# Designing a minibinder against a TlpA family disulfide reductase

The binder covers a surface where a tryptophan and a cysteine lead into a helix bearing valine, proline, arginine and lysine, with loops and another helix nearby. This surface belongs to a bacterial TlpA family protein disulfide reductase.

Target sequence: MHLPLQLKIKTLTLLSIFLLFSLGNGEADVQQKAPDFTLGDLSGNTVSLKDYRGQIVLLDFWATWCVPCRKSIPELVELRKKYRNKELVIFGLSIDDPQHYDNKYLLGFKKRLKINYRVLRADEKVIKDYLGIKPAGIPILFIIDRKGRIVDKVIGFVPGEAERSLKKLL

Starting binder, 73 residues: MEELENLSDEELVRLFIEAMERMGGGEVTPEDVEEFYEDQKDDPDRMPPPTDPDSPYYQAYLAFQILLRRRRR

Backbone model:
Amino acid sequence: MHLPLQLKIKTLTLLSIFLLFSLGNGEADVQQKAPDFTLGDLSGNTVSLKDYRGQIVLLDFWATWCVPCRKSIPELVELRKKYRNKELVIFGLSIDDPQHYDNKYLLGFKKRLKINYRVLRADEKVIKDYLGIKPAGIPILFIIDRKGRIVDKVIGFVPGEAERSLKKLL
Amino acid sequence: MEELENLSDEELVRLFIEAMERMGGGEVTPEDVEEFYEDQKDDPDRMPPPTDPDSPYYQAYLAFQILLRRRRR
Repeated sequence: MHLPLQLKIKTLTLLSIFLLFSLGNGEADVQQKAPDFTLGDLSGNTVSLKDYRGQIVLLDFWATWCVPCRKSIPELVELRKKYRNKELVIFGLSIDDPQHYDNKYLLGFKKRLKINYRVLRADEKVIKDYLGIKPAGIPILFIIDRKGRIVDKVIGFVPGEAERSLKKLL
Repeated sequence: MEELENLSDEELVRLFIEAMERMGGGEVTPEDVEEFYEDQKDDPDRMPPPTDPDSPYYQAYLAFQILLRRRRR
């Protein structure tokens, strides 16, 4: 009787079926190369993700109307201060509608919250590439290693989790 | 929506807080809700309408829309 072999075959088959079902939303996930982008900051300068190879990149998807997002910001500010000599870069990717929230408004918001990292304006392509066609919600933080791979994804504001994940790369 | 209209302002704030805490984790206070209201009151369309009735955002959106309407009068 080939019970151990049959179990291995069934395990591999179930794993294959699971992988097929996990492709439904199109969102970015762990172990994937981070989707590239070129986005404008609040001063009109551009940022391309590929230019940050060799550095650890945190991407925080947020909006001014998202209360939990706004509560996560002080933690990211402190992470930037604490790890500025470790080649860490943080980008806040705002999904705010530019027709309702222009760059002047977001700059005022950035100053009020003492955001010390660059804020970029997410476009529809970046939102789809990272969050998928039916986003579960924000905030979502992506942690990208020096080779440009997503090594962690923190859904919601989970105090301390961003730093725990960052320390694994240091 | 009609059930939420019967709630007091205090009950709606509590529902908004509970929904926001489920969405993002961490504590949300009444002061956080007031700051949020001050940022949103001039343009009620700034919160995008929800598409998923099972998300915590859906409850937060409905509760907040009622609060906005009541405070504008």

All structures and binding changes described here come from computation, not from experimental observation.

## Helix 2 and the loop after helix 3

Binder Met20, in helix 2, rests against target Val67 and Pro68. What does the mutation M20Q do?

Prediction: Computed affinity is about the same, and the starting design stays. The candidate has no reliable pose, so contacts cannot explain the result.

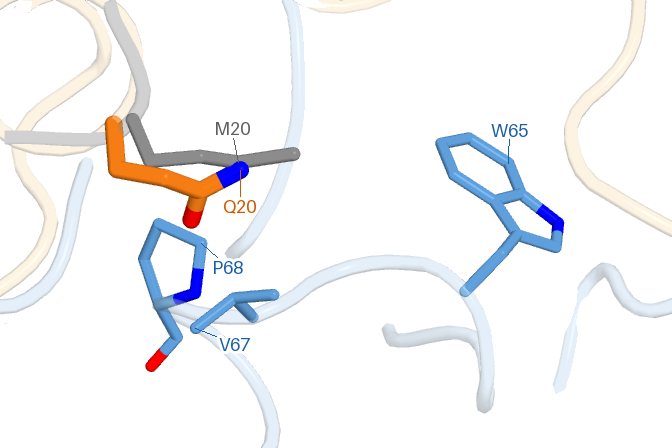
M20Q beside target Trp65, Val67 and Pro68, with the old side chain gray, the new one orange and target residues blue. Dashes in these pictures mark polar contacts in a single prediction; only those that persist from model to model count as bonds in the text.

Binder Gly24, also in helix 2, forms a backbone-to-backbone hydrogen bond with target Phe157. How does G24F fare?

Prediction: Modelled affinity hardly moves, so glycine stays. Phe24 contacts target Trp65, Cys66, Pro68 and Ile138, but the hydrogen bond disappears, and binder Val28 replaces Met20 against target Pro68. Gains and losses may cancel.

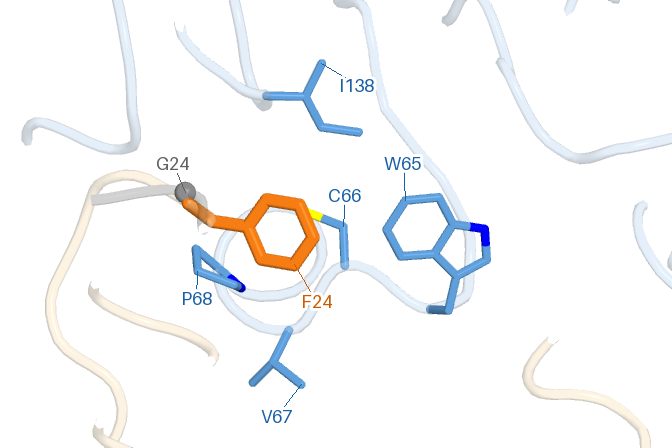
G24F with target Trp65, Cys66, Val67, Pro68 and Ile138.

Binder Asp43, in the loop after helix 3, has no consistent target contact. What follows from D43Y?

Prediction: Expected affinity holds level, and the mutation is not kept. Tyr43 finds no steady partner either, which probably explains the indifference.

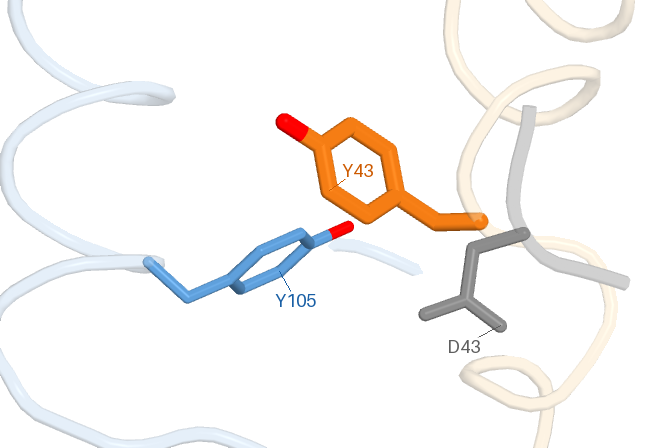
D43Y with target Tyr105.

## Helix 3 and its adjoining loop

Binder Phe36, in helix 3, lies against target Trp65 and Val67. What happens with F36W?

Prediction: Predicted affinity falls, and Phe36 stays. The candidate cannot be placed with confidence; the larger indole may not fit the space a phenyl ring occupies.

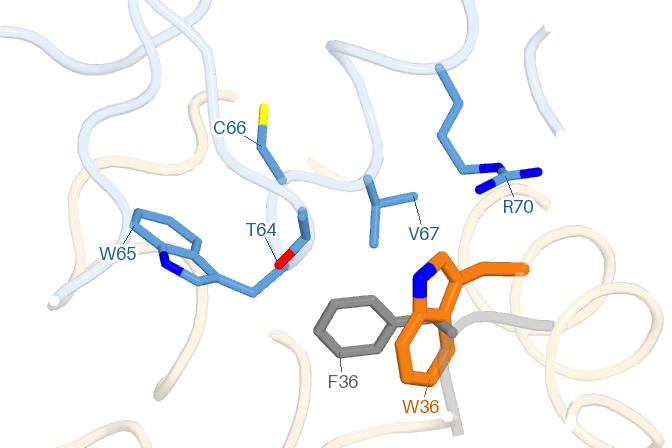
F36W near target Trp65, Val67 and Arg70.

Binder Asp32, in helix 3, sits against target Lys71 and forms a salt bridge with it. What is the effect of D32W?

Prediction: The mutation is discarded because computed affinity falls. No dependable pose emerges, but tryptophan cannot form the salt bridge, a plausible cause.

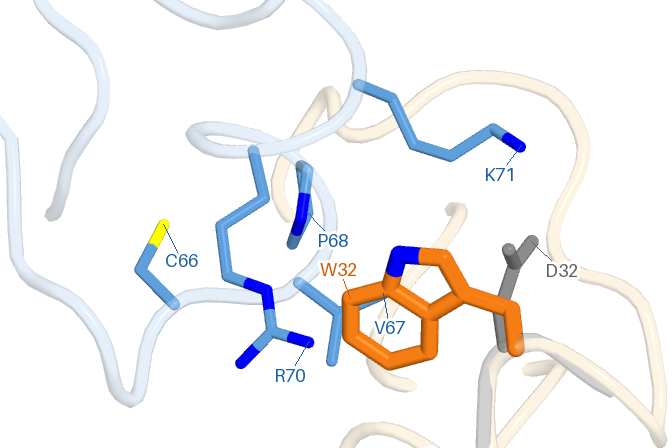
D32W near target Val67, Arg70 and Lys71.

Binder Asp45, in the loop, makes no lasting contact with the target. How does D45L compare with the best design so far?

Prediction: The two are about equal in modelled affinity, so Asp45 remains. Leu45 hydrogen-bonds through its backbone to target Tyr101, apparently to little net benefit.

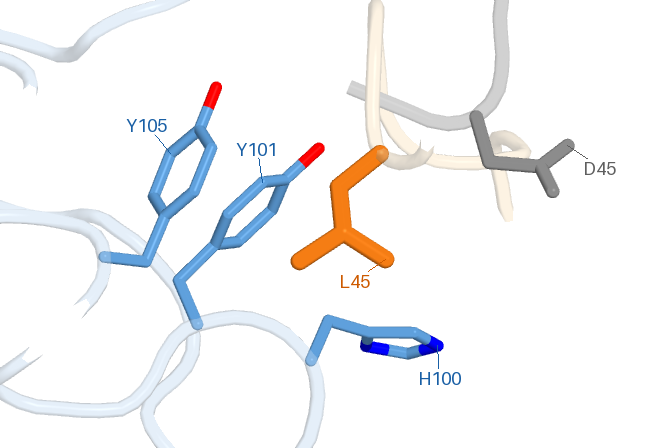
D45L with target His100, Tyr101 and Tyr105.

D32A puts a methyl side chain in place of binder Asp32, the partner of target Lys71. What results?

Prediction: Expected affinity falls, and aspartate stays. The pose is uncertain, but since large and small neutral residues both lose ground, the missing charge is a likelier cause than size.

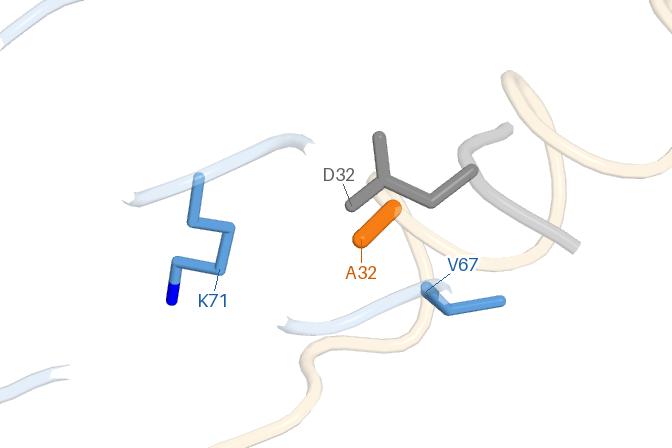
D32A with target Val67 and Lys71.

Binder Glu35, in helix 3, only grazes target Arg70. What does E35Y bring?

Prediction: There is a fall in predicted affinity, and Glu35 is retained. With no trustworthy pose, the cause is unclear. Glutamate may help through longer-range attraction to this positively charged patch.

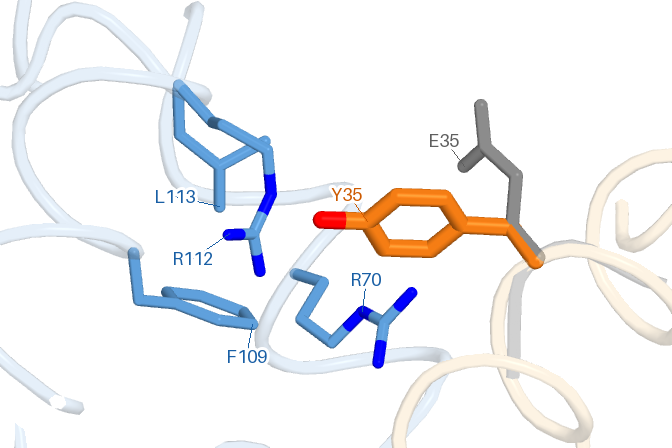
E35Y with target Arg70, Phe109, Arg112 and Leu113.

Binder Gln40, in helix 3, makes marginal contact with target Thr64. How does Q40H fare?

Prediction: Predicted affinity rises sharply, and this candidate becomes the best design so far. His40 brushes target Thr64, Trp65, Arg70 and Tyr105. Its flat, polar ring may suit these aromatic and polar neighbors, though such light contacts do not explain the size of the gain.

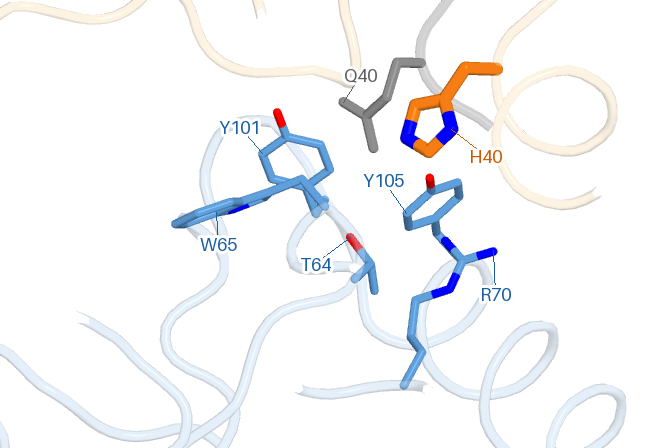
Q40H among target Thr64, Trp65, Arg70, Tyr101 and Tyr105.

## Helices 2 and 4 around target Trp65

Binder Met23, in helix 2, leans on target Trp65 and Cys66. With His40 in place, what does M23F do?

Prediction: Computed affinity rises by a large margin, making Q40H/M23F the best design so far. Phe23 keeps both contacts and adds target Gly137 and Ile138. Binder Glu27 loses its backbone hydrogen bond to target Lys71, and binder Asp39 loses contact with target Phe109. A rigid, nonpolar ring spanning two target loops probably outweighs these losses.

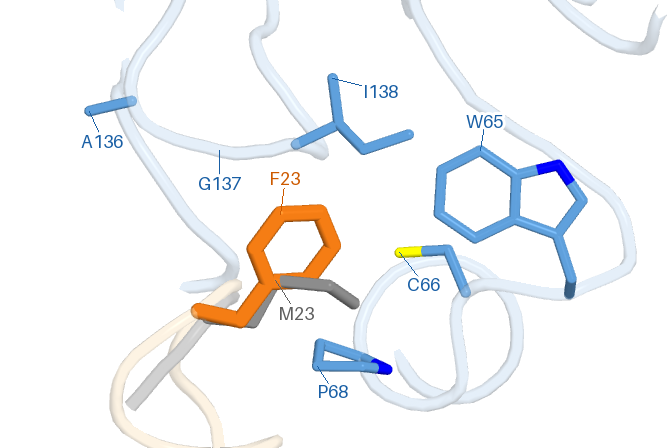
M23F with target Trp65, Cys66, Gly137 and Ile138.

Binder Met20 still lies on target Val67 and Pro68. What does M20Q do in the Q40H/M23F design?

Prediction: Here modelled affinity falls steeply, and Met20 stays. Gln20 keeps those contacts and hydrogen-bonds to the backbone of target Trp65 and Val67. Binder Glu27, Val28 and Phe36 gain contacts with target Lys71, Pro68 and Arg70, respectively. However, binder Phe23 loses target Cys66 and Gly137, and binder Gly26 loses its backbone hydrogen bond with target Phe157. Since M20Q is neutral in the starting design, glutamine may be disturbing an arrangement that only the improved design has.

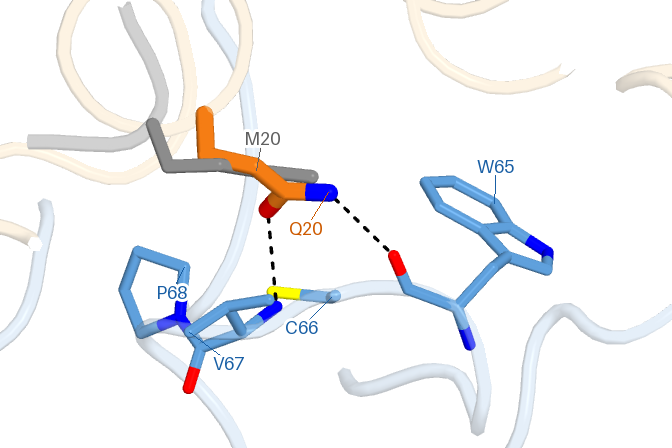
M20Q with target Trp65, Cys66, Val67 and Pro68.

Binder Tyr57, in helix 4, presses against target Trp65. What is expected of Y57M?

Prediction: Affinity is predicted to fall, so Tyr57 remains. Met57 still touches target Trp65, and binder Glu27 regains its bond to target Lys71. An aromatic ring may match the indole better than a flexible chain does.

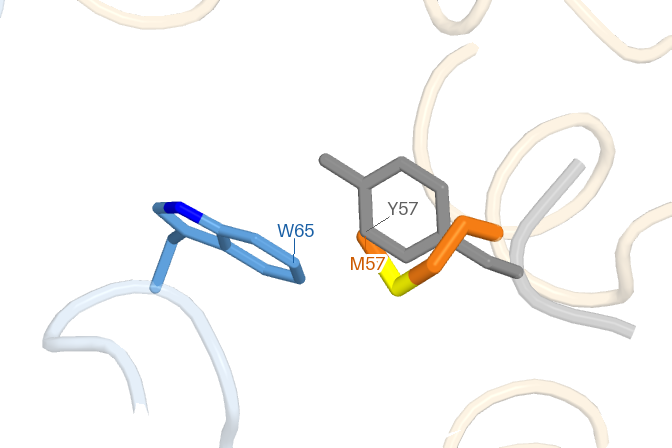
Y57M beside target Trp65.

## From the glycine loop into helix 3

Binder Gly25, in the loop after helix 2, lightly touches target Pro68 and Phe157. What happens with G25V?

Prediction: Computed affinity falls far below that of the best design so far, and glycine stays. No reliable pose is available. Branched valine might crowd the target or distort the turn that lets binder Gly24 and Gly26 bond to target Phe157.

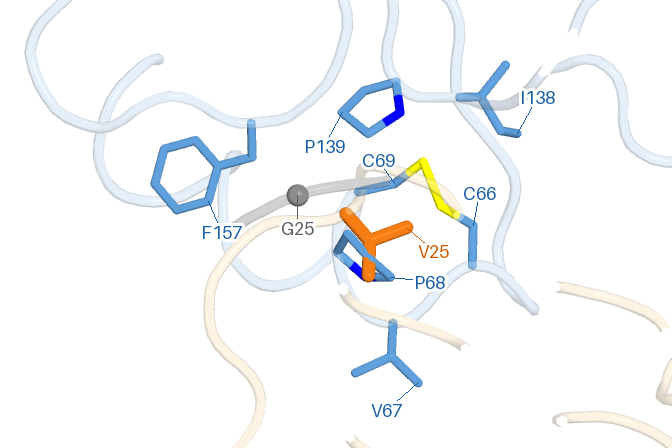
G25V near target Pro68, Ile138, Pro139 and Phe157.

Binder Phe23 contacts target Trp65, Cys66, Gly137 and Ile138. How does F23Q compare?

Prediction: A large fall in modelled affinity leaves Phe23 in place. Gln23 only skims target Ala136, Gly137 and Ile138. Binder Glu27 and Met47 gain backbone hydrogen bonds to target Lys71 and Tyr101, respectively, but these apparently cannot replace the nonpolar packing that methionine supplies in part and phenylalanine more fully.

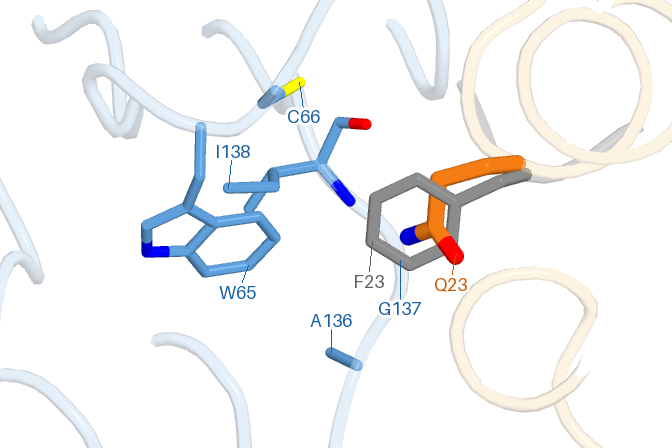
F23Q with target Trp65, Cys66, Ala136, Gly137 and Ile138.

Binder Asp32 still pairs with target Lys71 from helix 3. What follows from D32P?

Prediction: Expected affinity falls heavily, and the mutation is rejected. The binding geometry is uncertain. Like tryptophan and alanine, proline removes the charge, and its missing backbone amide hydrogen may also unsettle the helix.

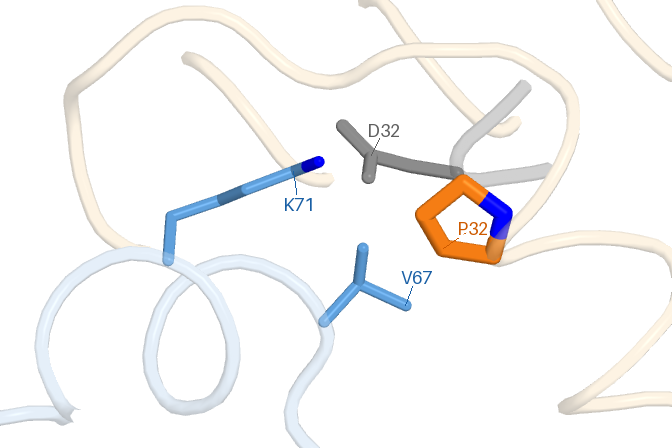
D32P with target Val67 and Lys71.

## The whole interface

The best design overall is Q40H/M23F, with a confidently modelled interface and predicted affinity far above the start.

Final sequence: MEELENLSDEELVRLFIEAMERFGGGEVTPEDVEEFYEDHKDDPDRMPPPTDPDSPYYQAYLAFQILLRRRRR

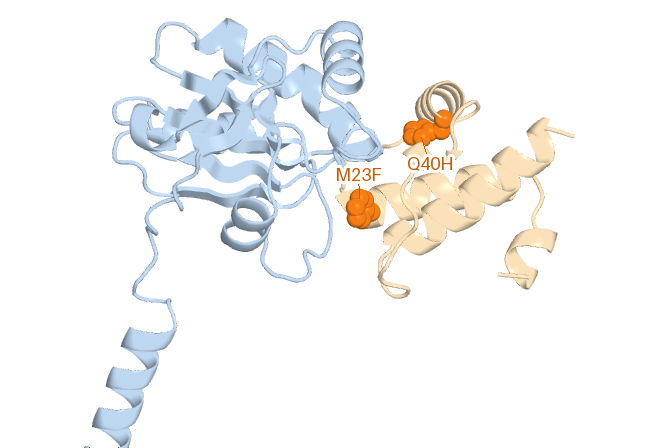
The final complex, with the target pale blue, the binder pale orange and the Q40H/M23F side chains as orange spheres.

The predictions favor a nonpolar center over target Trp65 through Pro68. Binder Phe23 links that patch to target Gly137 and Ile138, while binder Phe36, Pro48 and Tyr57 surround target Trp65. Binder Phe16, Met20 and Val28 cover target Val67, although Phe16, Val28 and Pro48 are untested. Histidine is favored at binder position 40, despite its light contacts.

Around this center, the predictions favor acidic binder residues facing basic target residues: Asp32 opposite Lys71, and Glu35 near Arg70. Binder Asp39 and Asp52 add modelled but untested salt bridges. They also favor glycine at binder position 25, between the two glycines whose backbones bond to target Phe157.

The binder changes to avoid, on these predictions, are glutamine at 23 or (in the improved design) at 20, valine at 25, loss of the acid at 32, tyrosine at 35, tryptophan at 36 and methionine at 57.